Side-chain swaps in a minibinder against a Citrobacter DUF1330 protein

The target was the DUF1330 domain-containing protein from Citrobacter sp. C1.

Target sequence: MFKKNLLVVLTACTLIFTSAAPAHSVEVTSHAYVIANYDIKDPTIYQKYKDVAGPLVQKYNGKVTVFNESVKAKEGRPHSLFAIAEFPSIEYAERFYNSPEYTAVKKLRVASTDGWVIITKGN

Starting binder sequence: DEHHKKEEEEYLDLMVIFLLLLQRFEEILKEIEKRGGANGPTSELEAEFEYFLRILMAFVNGEKSEEDLEKFIAALKAKVKELEAELKKLEEEQ

Folding the sequences together gives this model.
């Protein structure tokens, strides 16, 4: 024979539930992109860049979503290599690009390539 | 000229070595924290990691020579070796 008021307590608890952490509206931020277009001028140095840069993108919560060494130009005259690293927000992309590690690694890319790199928000 | 290009390439090679050692340092730090629990002196090790990051930044900014970079590589290599020994000791105690 079970005479506890446990069932009544359980019922009252379920009725009082509020989202006390009201799904704090997670700040929705646009993804951001580090976009590169360049020609490789020194493949030996560039390979060293590739070996070190990949782990850094991941460390800063990015991922390389495009990497193509031989793009098909439709209009204009782009350089041959095109790459996109996607980050959760512009702040993540800027932290990656301005990090001490990437500032060092960047010297390998600059020494081995001609072209450009930009950072931009997505929509 | 080709002599200057070779010197620049050697300097860049040393920078890669330094970066790889820093990555290893960070890996061991995380593993010691995981395995050592409350007994890890992680704040002091993190401060030391940040010291070597500042040294890397000095090299990036052209403030230190190739000979200086070799000296700091030796120091960082010795530190990583010390940490690898500590990690191995923790693994054996588990």
């Amino acid at each position: 024979m079970f005479k506890k008021n446990l069932l009544v307590v359980l019922t009252a608890c379920t009725l009082i539930f509020t989202s006390a952490a009201p799904a704090h509206s997670v700040e929705v931020t646009s993804h951001a992109y580090v976009i590169a277009n360049y020609d490789i001028k020194d493949p030996t140095i560039y390979q060293k860049y590739k070996d070190v840069a990949g782990p850094l993108v991941q460390k800063y919560n990015g991922k390389v979503t495009v990497f193509n060494e031989s793009v098909k130009a439709k209009e204009g005259r782009p350089h041959s290599l095109f790459a996109i690293a996607e980050f959760p927000s512009i702040e993540y992309a800027e932290r990656f690009y301005n990090s001490p590690e990437y500032t060092a690694v960047k010297k390998l890319r600059v020494a081995s390539t001609d072209g450009w790199v930009i950072i931009t928000k997505g929509n | 000229d080709e002599h200057h290009k070779k010197e620049e390439e050697e300097y860049l090679d040393l920078m890669v070595i330094f970066l790889l050692l820093l990555q290893r340092f960070e890996e061991i730090l995380k593993e010691i924290e995981k395995r050592g629990g409350a007994n890890g002196p992680t704040s002091e090790l993190e401060a030391e990691f940040e010291y070597f990051l500042r040294i890397l930044m000095a090299f990036v900014n052209g403030e230190k020579s190739e000979e200086d970079l070799e000296k700091f590589i030796a120091a960082l290599k010795a530190k990583v070796k010390e940490l690898e020994a500590e990690l191995k000791k923790l693994e054996e105690e588990q």

All structures here were computed, and the binding outcomes were predicted from them, not measured.

The first mutant combined K5E and E9K, and predicted affinity fell. Binder K5 had made no steady contact, and E9 had only grazed target I45. The mutant could not be placed reliably on the target, and those sparse contacts did not explain why. The starting binder remained the best design so far.

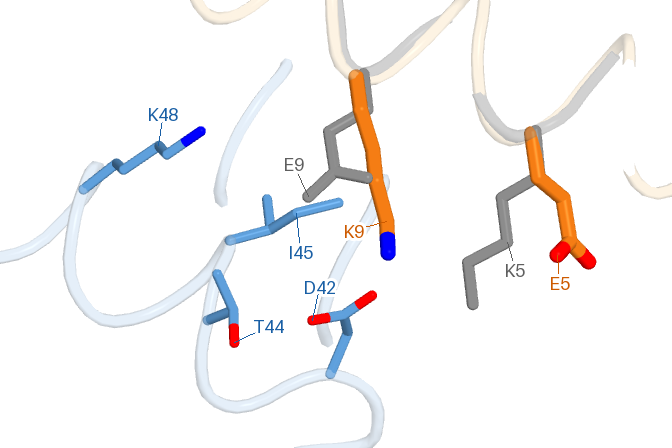
E9K and K5E, overlaid on the earlier pose near target D42, I45 and K48, with old side chains gray, new ones orange and target residues blue. Throughout, dashed lines are the polar contacts of just the one model drawn; some don't hold up in repeat predictions, and the text doesn't count them.

L19I with V60K was predicted to be damaging, and no dependable pose emerged. Binder L19 had packed against target V52 and V105, while V60 had rested on target T103, A104 and K107, with a backbone hydrogen bond to K107. Isoleucine's earlier branching might have spoiled the fit, or the new lysine might have been repelled by K107.

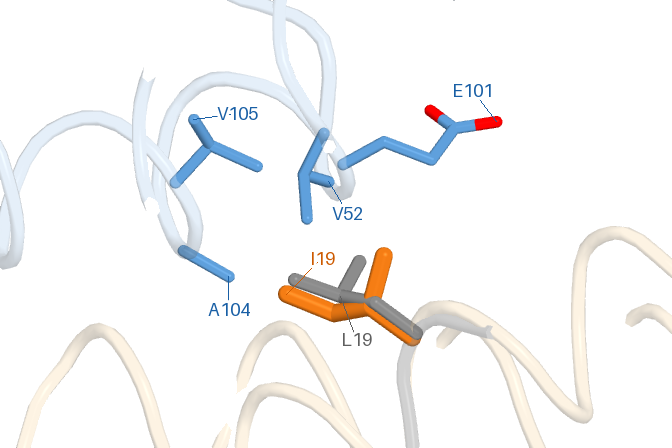
L19I, overlaid on the earlier pose beside target V52 and V105.

Swapping in L12W and L56N lowered predicted affinity. Binder L12 had lain against target I45 and L108, and binder L56 against target A104. The mutant's placement was uncertain, so tryptophan's bulk and asparagine's polarity at these nonpolar contacts were both possible causes.

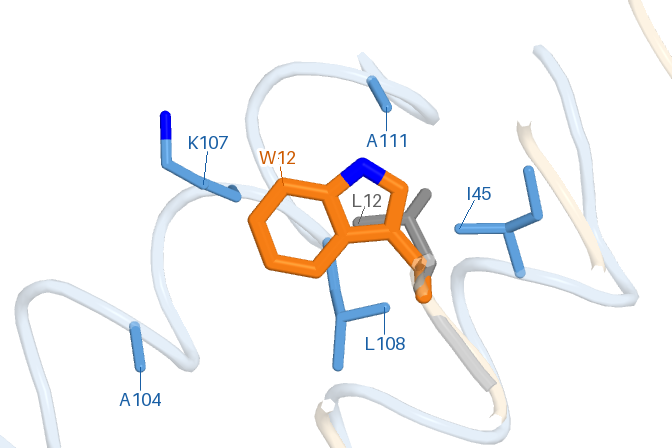
L12W, overlaid on the earlier pose near target I45, K107 and L108.

L19A alone was predicted to be damaging, again leaving no reliable pose. Alanine's methyl group probably could not span the space that leucine had filled against target V52 and V105. As a single swap, it tied the loss to binder position 19.

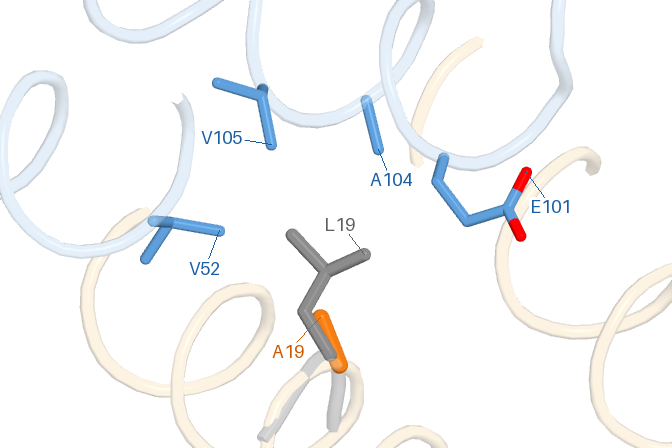
L19A, overlaid on the earlier pose beside target V52 and V105.

With L53F and V60A, predicted affinity fell and the binder's placement was again doubtful. Binder L53 had packed on target P100 and E101. A rigid ring might have fitted poorly there, or alanine might have given up too much of V60's packing on target T103, A104 and K107.

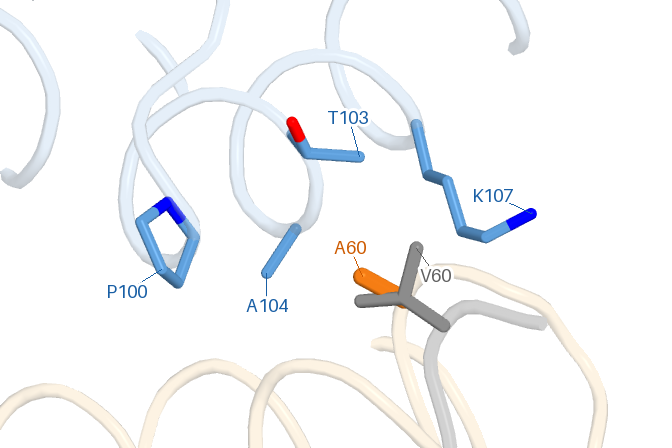
V60A, overlaid on the earlier pose near target T103, A104 and K107.

The pair V16D and L53M was predicted to be damaging and gave no trustworthy pose. Binder V16 had packed on target K48 and L108. Aspartate is costly to bury and forms helices poorly, which made it a plausible cause, although methionine could also have disturbed the contact with target P100 and E101.

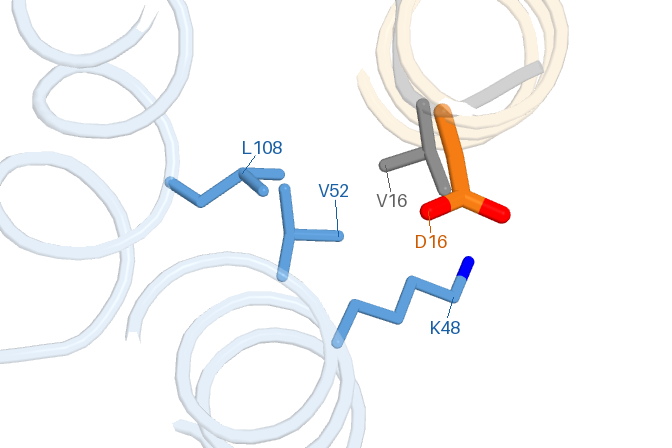
V16D, overlaid on the earlier pose near target K48, V52 and L108.

Next came L12Y with E86L, and predicted affinity rose. Binder Y12 kept leucine's contacts with target I45 and L108 and also reached K107 and A111, while position 86 had no steady contact before or after. The broader packing of the ring was the likelier explanation, though it was not tested alone. Both swaps were carried forward in the new best design so far.

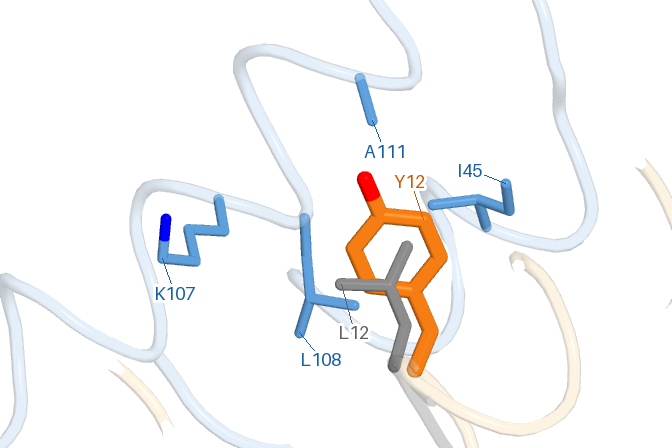
L12Y among target I45, K107, L108 and A111.

Y11F and Q23N together brought predicted affinity down. Binder Y11 had brushed target K107, whereas F11 made no steady contact. Binder Q23 had hydrogen-bonded to the backbone of target V52, but the shorter asparagine only skimmed K59. Binder V16, E26 and L53 also lost packing, though D13 gained some on target K48, suggesting a subtly shifted interface. Neither swap was kept.

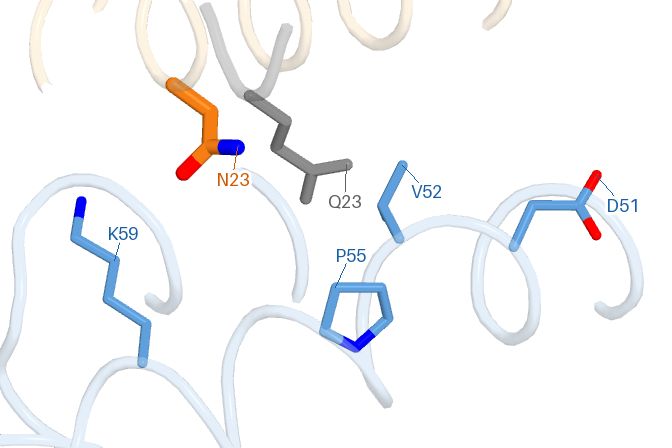
Q23N near target V52, P55 and K59.

For D13S with Q23E, predicted affinity fell sharply, and no reliable pose was found. Serine could not reproduce the salt bridge from binder D13 to target K48. Glutamate, lacking glutamine's amide hydrogens, could not donate a hydrogen bond to the backbone of target V52. Either loss might have mattered.

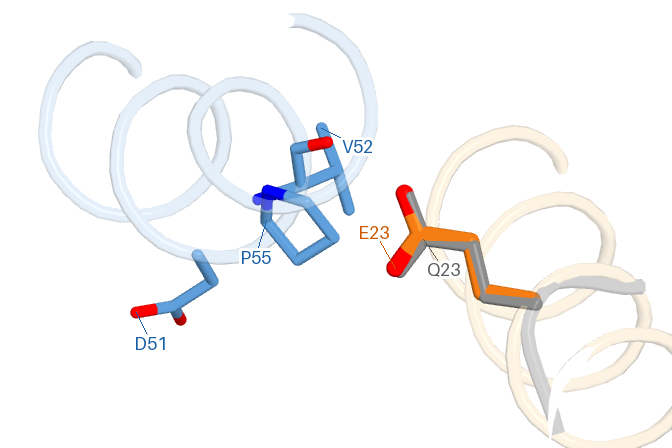
Q23E, overlaid on the earlier pose near target D51, V52 and P55.

M15I with L20K was predicted to be strongly advantageous. Binder I15 packed on target A104 and L108, as methionine had, and K20 packed on target V52, as leucine had. Binder L19 moved its packing from target A104 toward V52. Such similar contacts did not explain so large a gain, though the stiffer isoleucine or the more water-compatible lysine might have helped. This mutant became the best design so far.

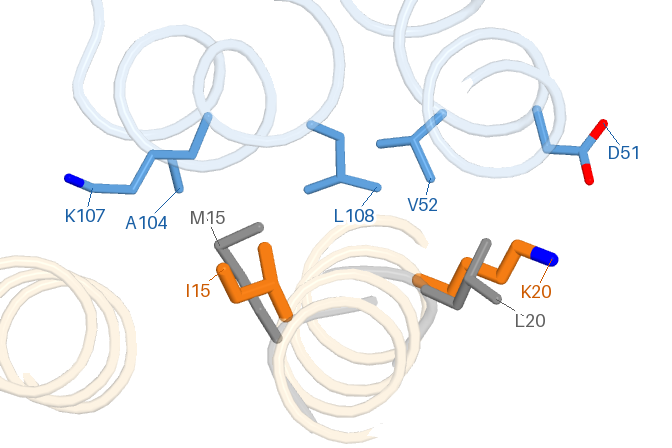
M15I and L20K with target D51, V52, A104 and L108.

Introducing Q23W and E26Y made predicted affinity fall steeply. Binder W23 packed on target P55 and K59, where glutamine had made only glancing contacts nearby. Y26 still lay against target K59 but lacked glutamate's salt bridge to it. Binder I15 also lost target L108, and V16 lost V52. The added aromatic surface apparently did not repay these losses, and both swaps were dropped.

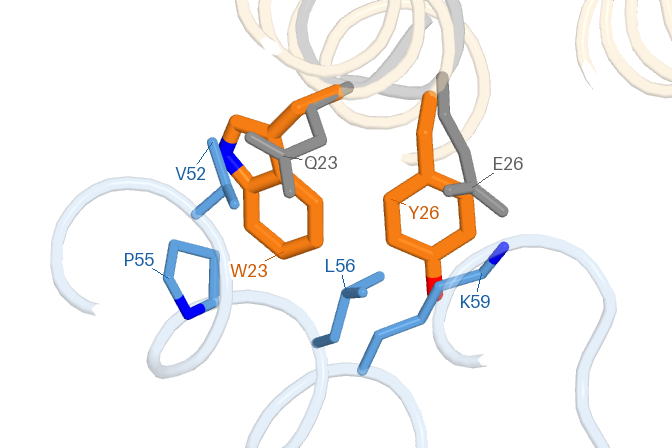
Q23W and E26Y near target P55, L56 and K59.

The single swap L53K raised predicted affinity. Leucine had packed on target P100 and E101; lysine gave up P100 but kept the packing on E101 and added a salt bridge to it. That pairing probably outweighed the like charge of nearby target K59. L53K was carried into the best design so far.

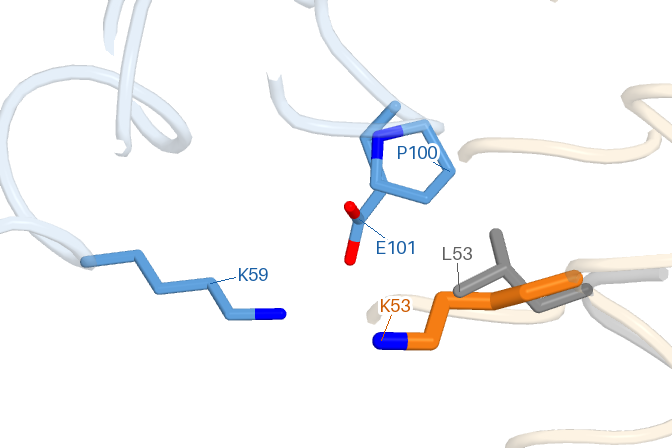
L53K with target K59, P100 and E101.

Y12E with I15M was predicted to be severely damaging. Of tyrosine's partners, binder E12 kept only target L108, and M15 kept target A104 but lost L108. The salt bridge from binder K53 to target E101 also disappeared, as did V16's packing on target V52. New contacts from binder K20, Q23 and L56 apparently could not make up for this, and the mutant was set aside.

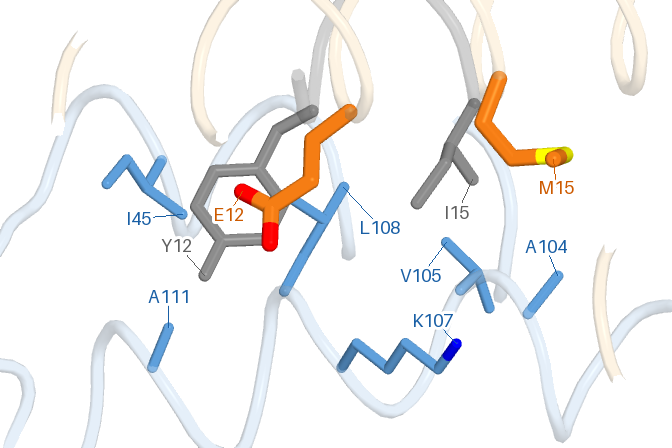
Y12E and I15M near target I45, A104, K107, L108 and A111.

E44D was predicted to be tolerated, with essentially no change. Binder position 44, in the second helix, had no steady target contact with either acidic side chain. The swap was not kept.

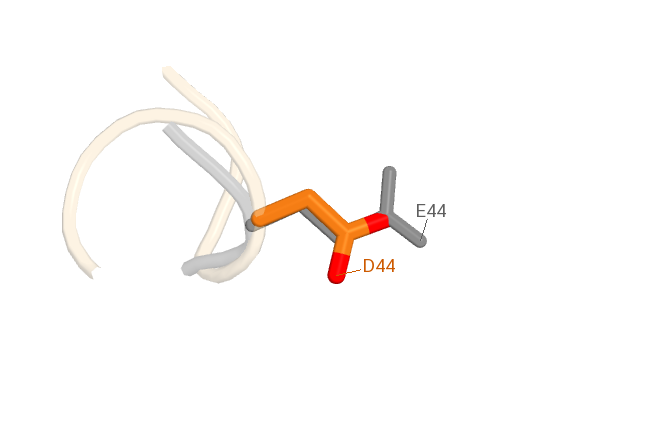
E44D, with no target residue close enough to be drawn.

With L90I, predicted affinity stayed about level. This position in the binder's third helix also lay off the interface, so exchanging similar nonpolar side chains probably mattered little. The best design so far was unchanged.

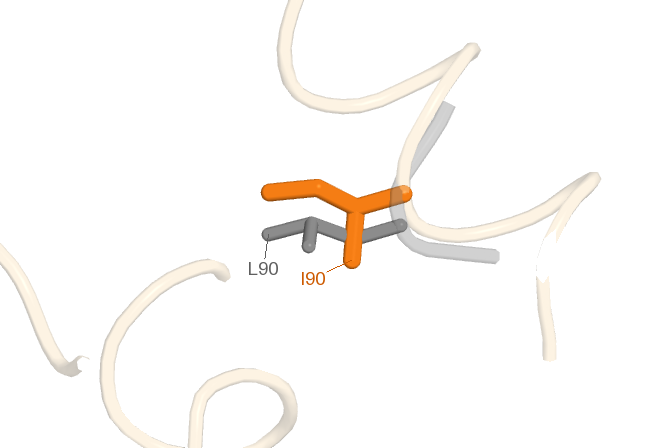
L90I, with no target residue near enough to appear.

Combining I15L and M57V caused a large fall in predicted affinity. Binder L15 hardly reached target A104 and no longer packed on L108. The shorter V57 kept target P100 but lost T103, which binder V60 picked up. Binder V16 also lost target V52, while K20 gained it. Leucine and isoleucine are the same size, so any harm from that swap presumably came from shape. Neither swap was retained.

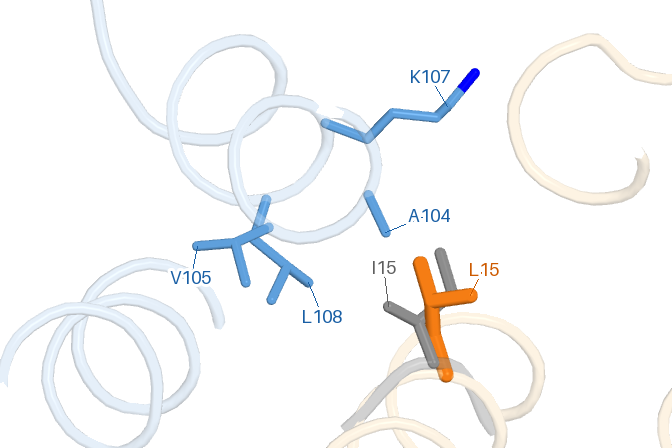
I15L near target A104, V105 and L108.

D13Q on its own was predicted to be damaging. Binder Q13 still reached target K48, but a neutral hydrogen bond replaced the salt bridge, and binder V16 lost its packing on target V52. This suggested that the negative charge mattered, and D13 stayed.

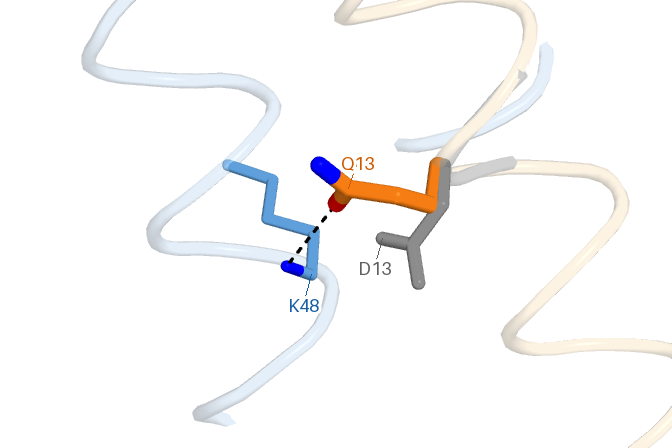
D13Q beside target K48, with the old binder overlaid on the new pose.

When L19A was paired with Q23L, predicted affinity fell a long way. Binder L19 had packed on target V52, E101 and V105, all of which alanine merely grazed. Binder L23 gained packing on target L56, and V16, K20 and L22 picked up contacts, but I15 lost target L108 and K53 lost its salt bridge. Given the earlier result for L19A alone, the smaller side chain probably contributed. The mutant was discarded.

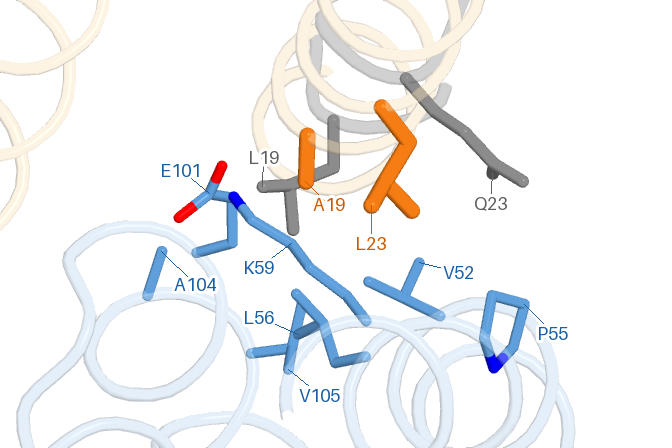
L19A and Q23L near target V52, L56, E101 and V105.

Y12R with I15Y was predicted to be highly damaging, and the complex could not be modelled with confidence. Arginine would have brought positive charge to the largely nonpolar patch that binder Y12 had covered, close to target K107. Tyrosine might have been too bulky where I15 had fitted against target A104 and L108. Neither swap was kept.

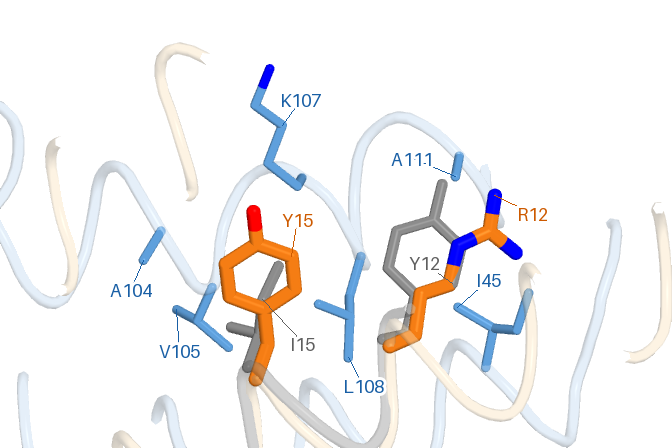
Y12R and I15Y, overlaid on the earlier pose near target I45, A104, K107 and L108.

The best design overall carried L12Y, M15I, L20K, L53K and E86L. Its predicted affinity was far above that of the starting binder, and its interface was modelled with confidence.

Final binder sequence: DEHHKKEEEEYYDLIVIFLKLLQRFEEILKEIEKRGGANGPTSELEAEFEYFKRILMAFVNGEKSEEDLEKFIAALKAKVKELEALLKKLEEEQ

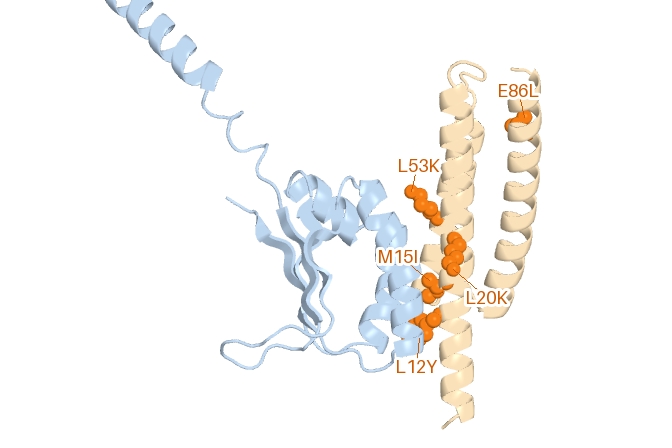
The final complex, with the target pale blue, the binder pale orange and side chains that differ from the start as orange spheres.

For this target, the predictions favored well-fitted nonpolar packing from the binder's first helix: tyrosine at 12 across target I45, K107, L108 and A111, isoleucine at 15 on A104 and L108, valine at 16 on V52, and leucine at 19 on V52, E101 and V105. From the second helix, binder L56, M57 and V60 covered target P100, T103 and A104, with a backbone hydrogen bond from V60 to K107.

Around this packing, they favored complementary charges: binder D13 facing target K48, K53 facing E101 and, less certainly, E26 facing K59. Lysine at binder position 20 accompanied a large predicted gain but was never tested alone, while conservative swaps at 44 and 90 made little difference.

The clearest things to avoid were shrinking binder L19 to alanine and neutralizing D13. Paired swaps also argued, less directly, against charge at binder positions 12, 16 or 60, tryptophan at 12, methionine, leucine or tyrosine in place of I15, and replacing Q23.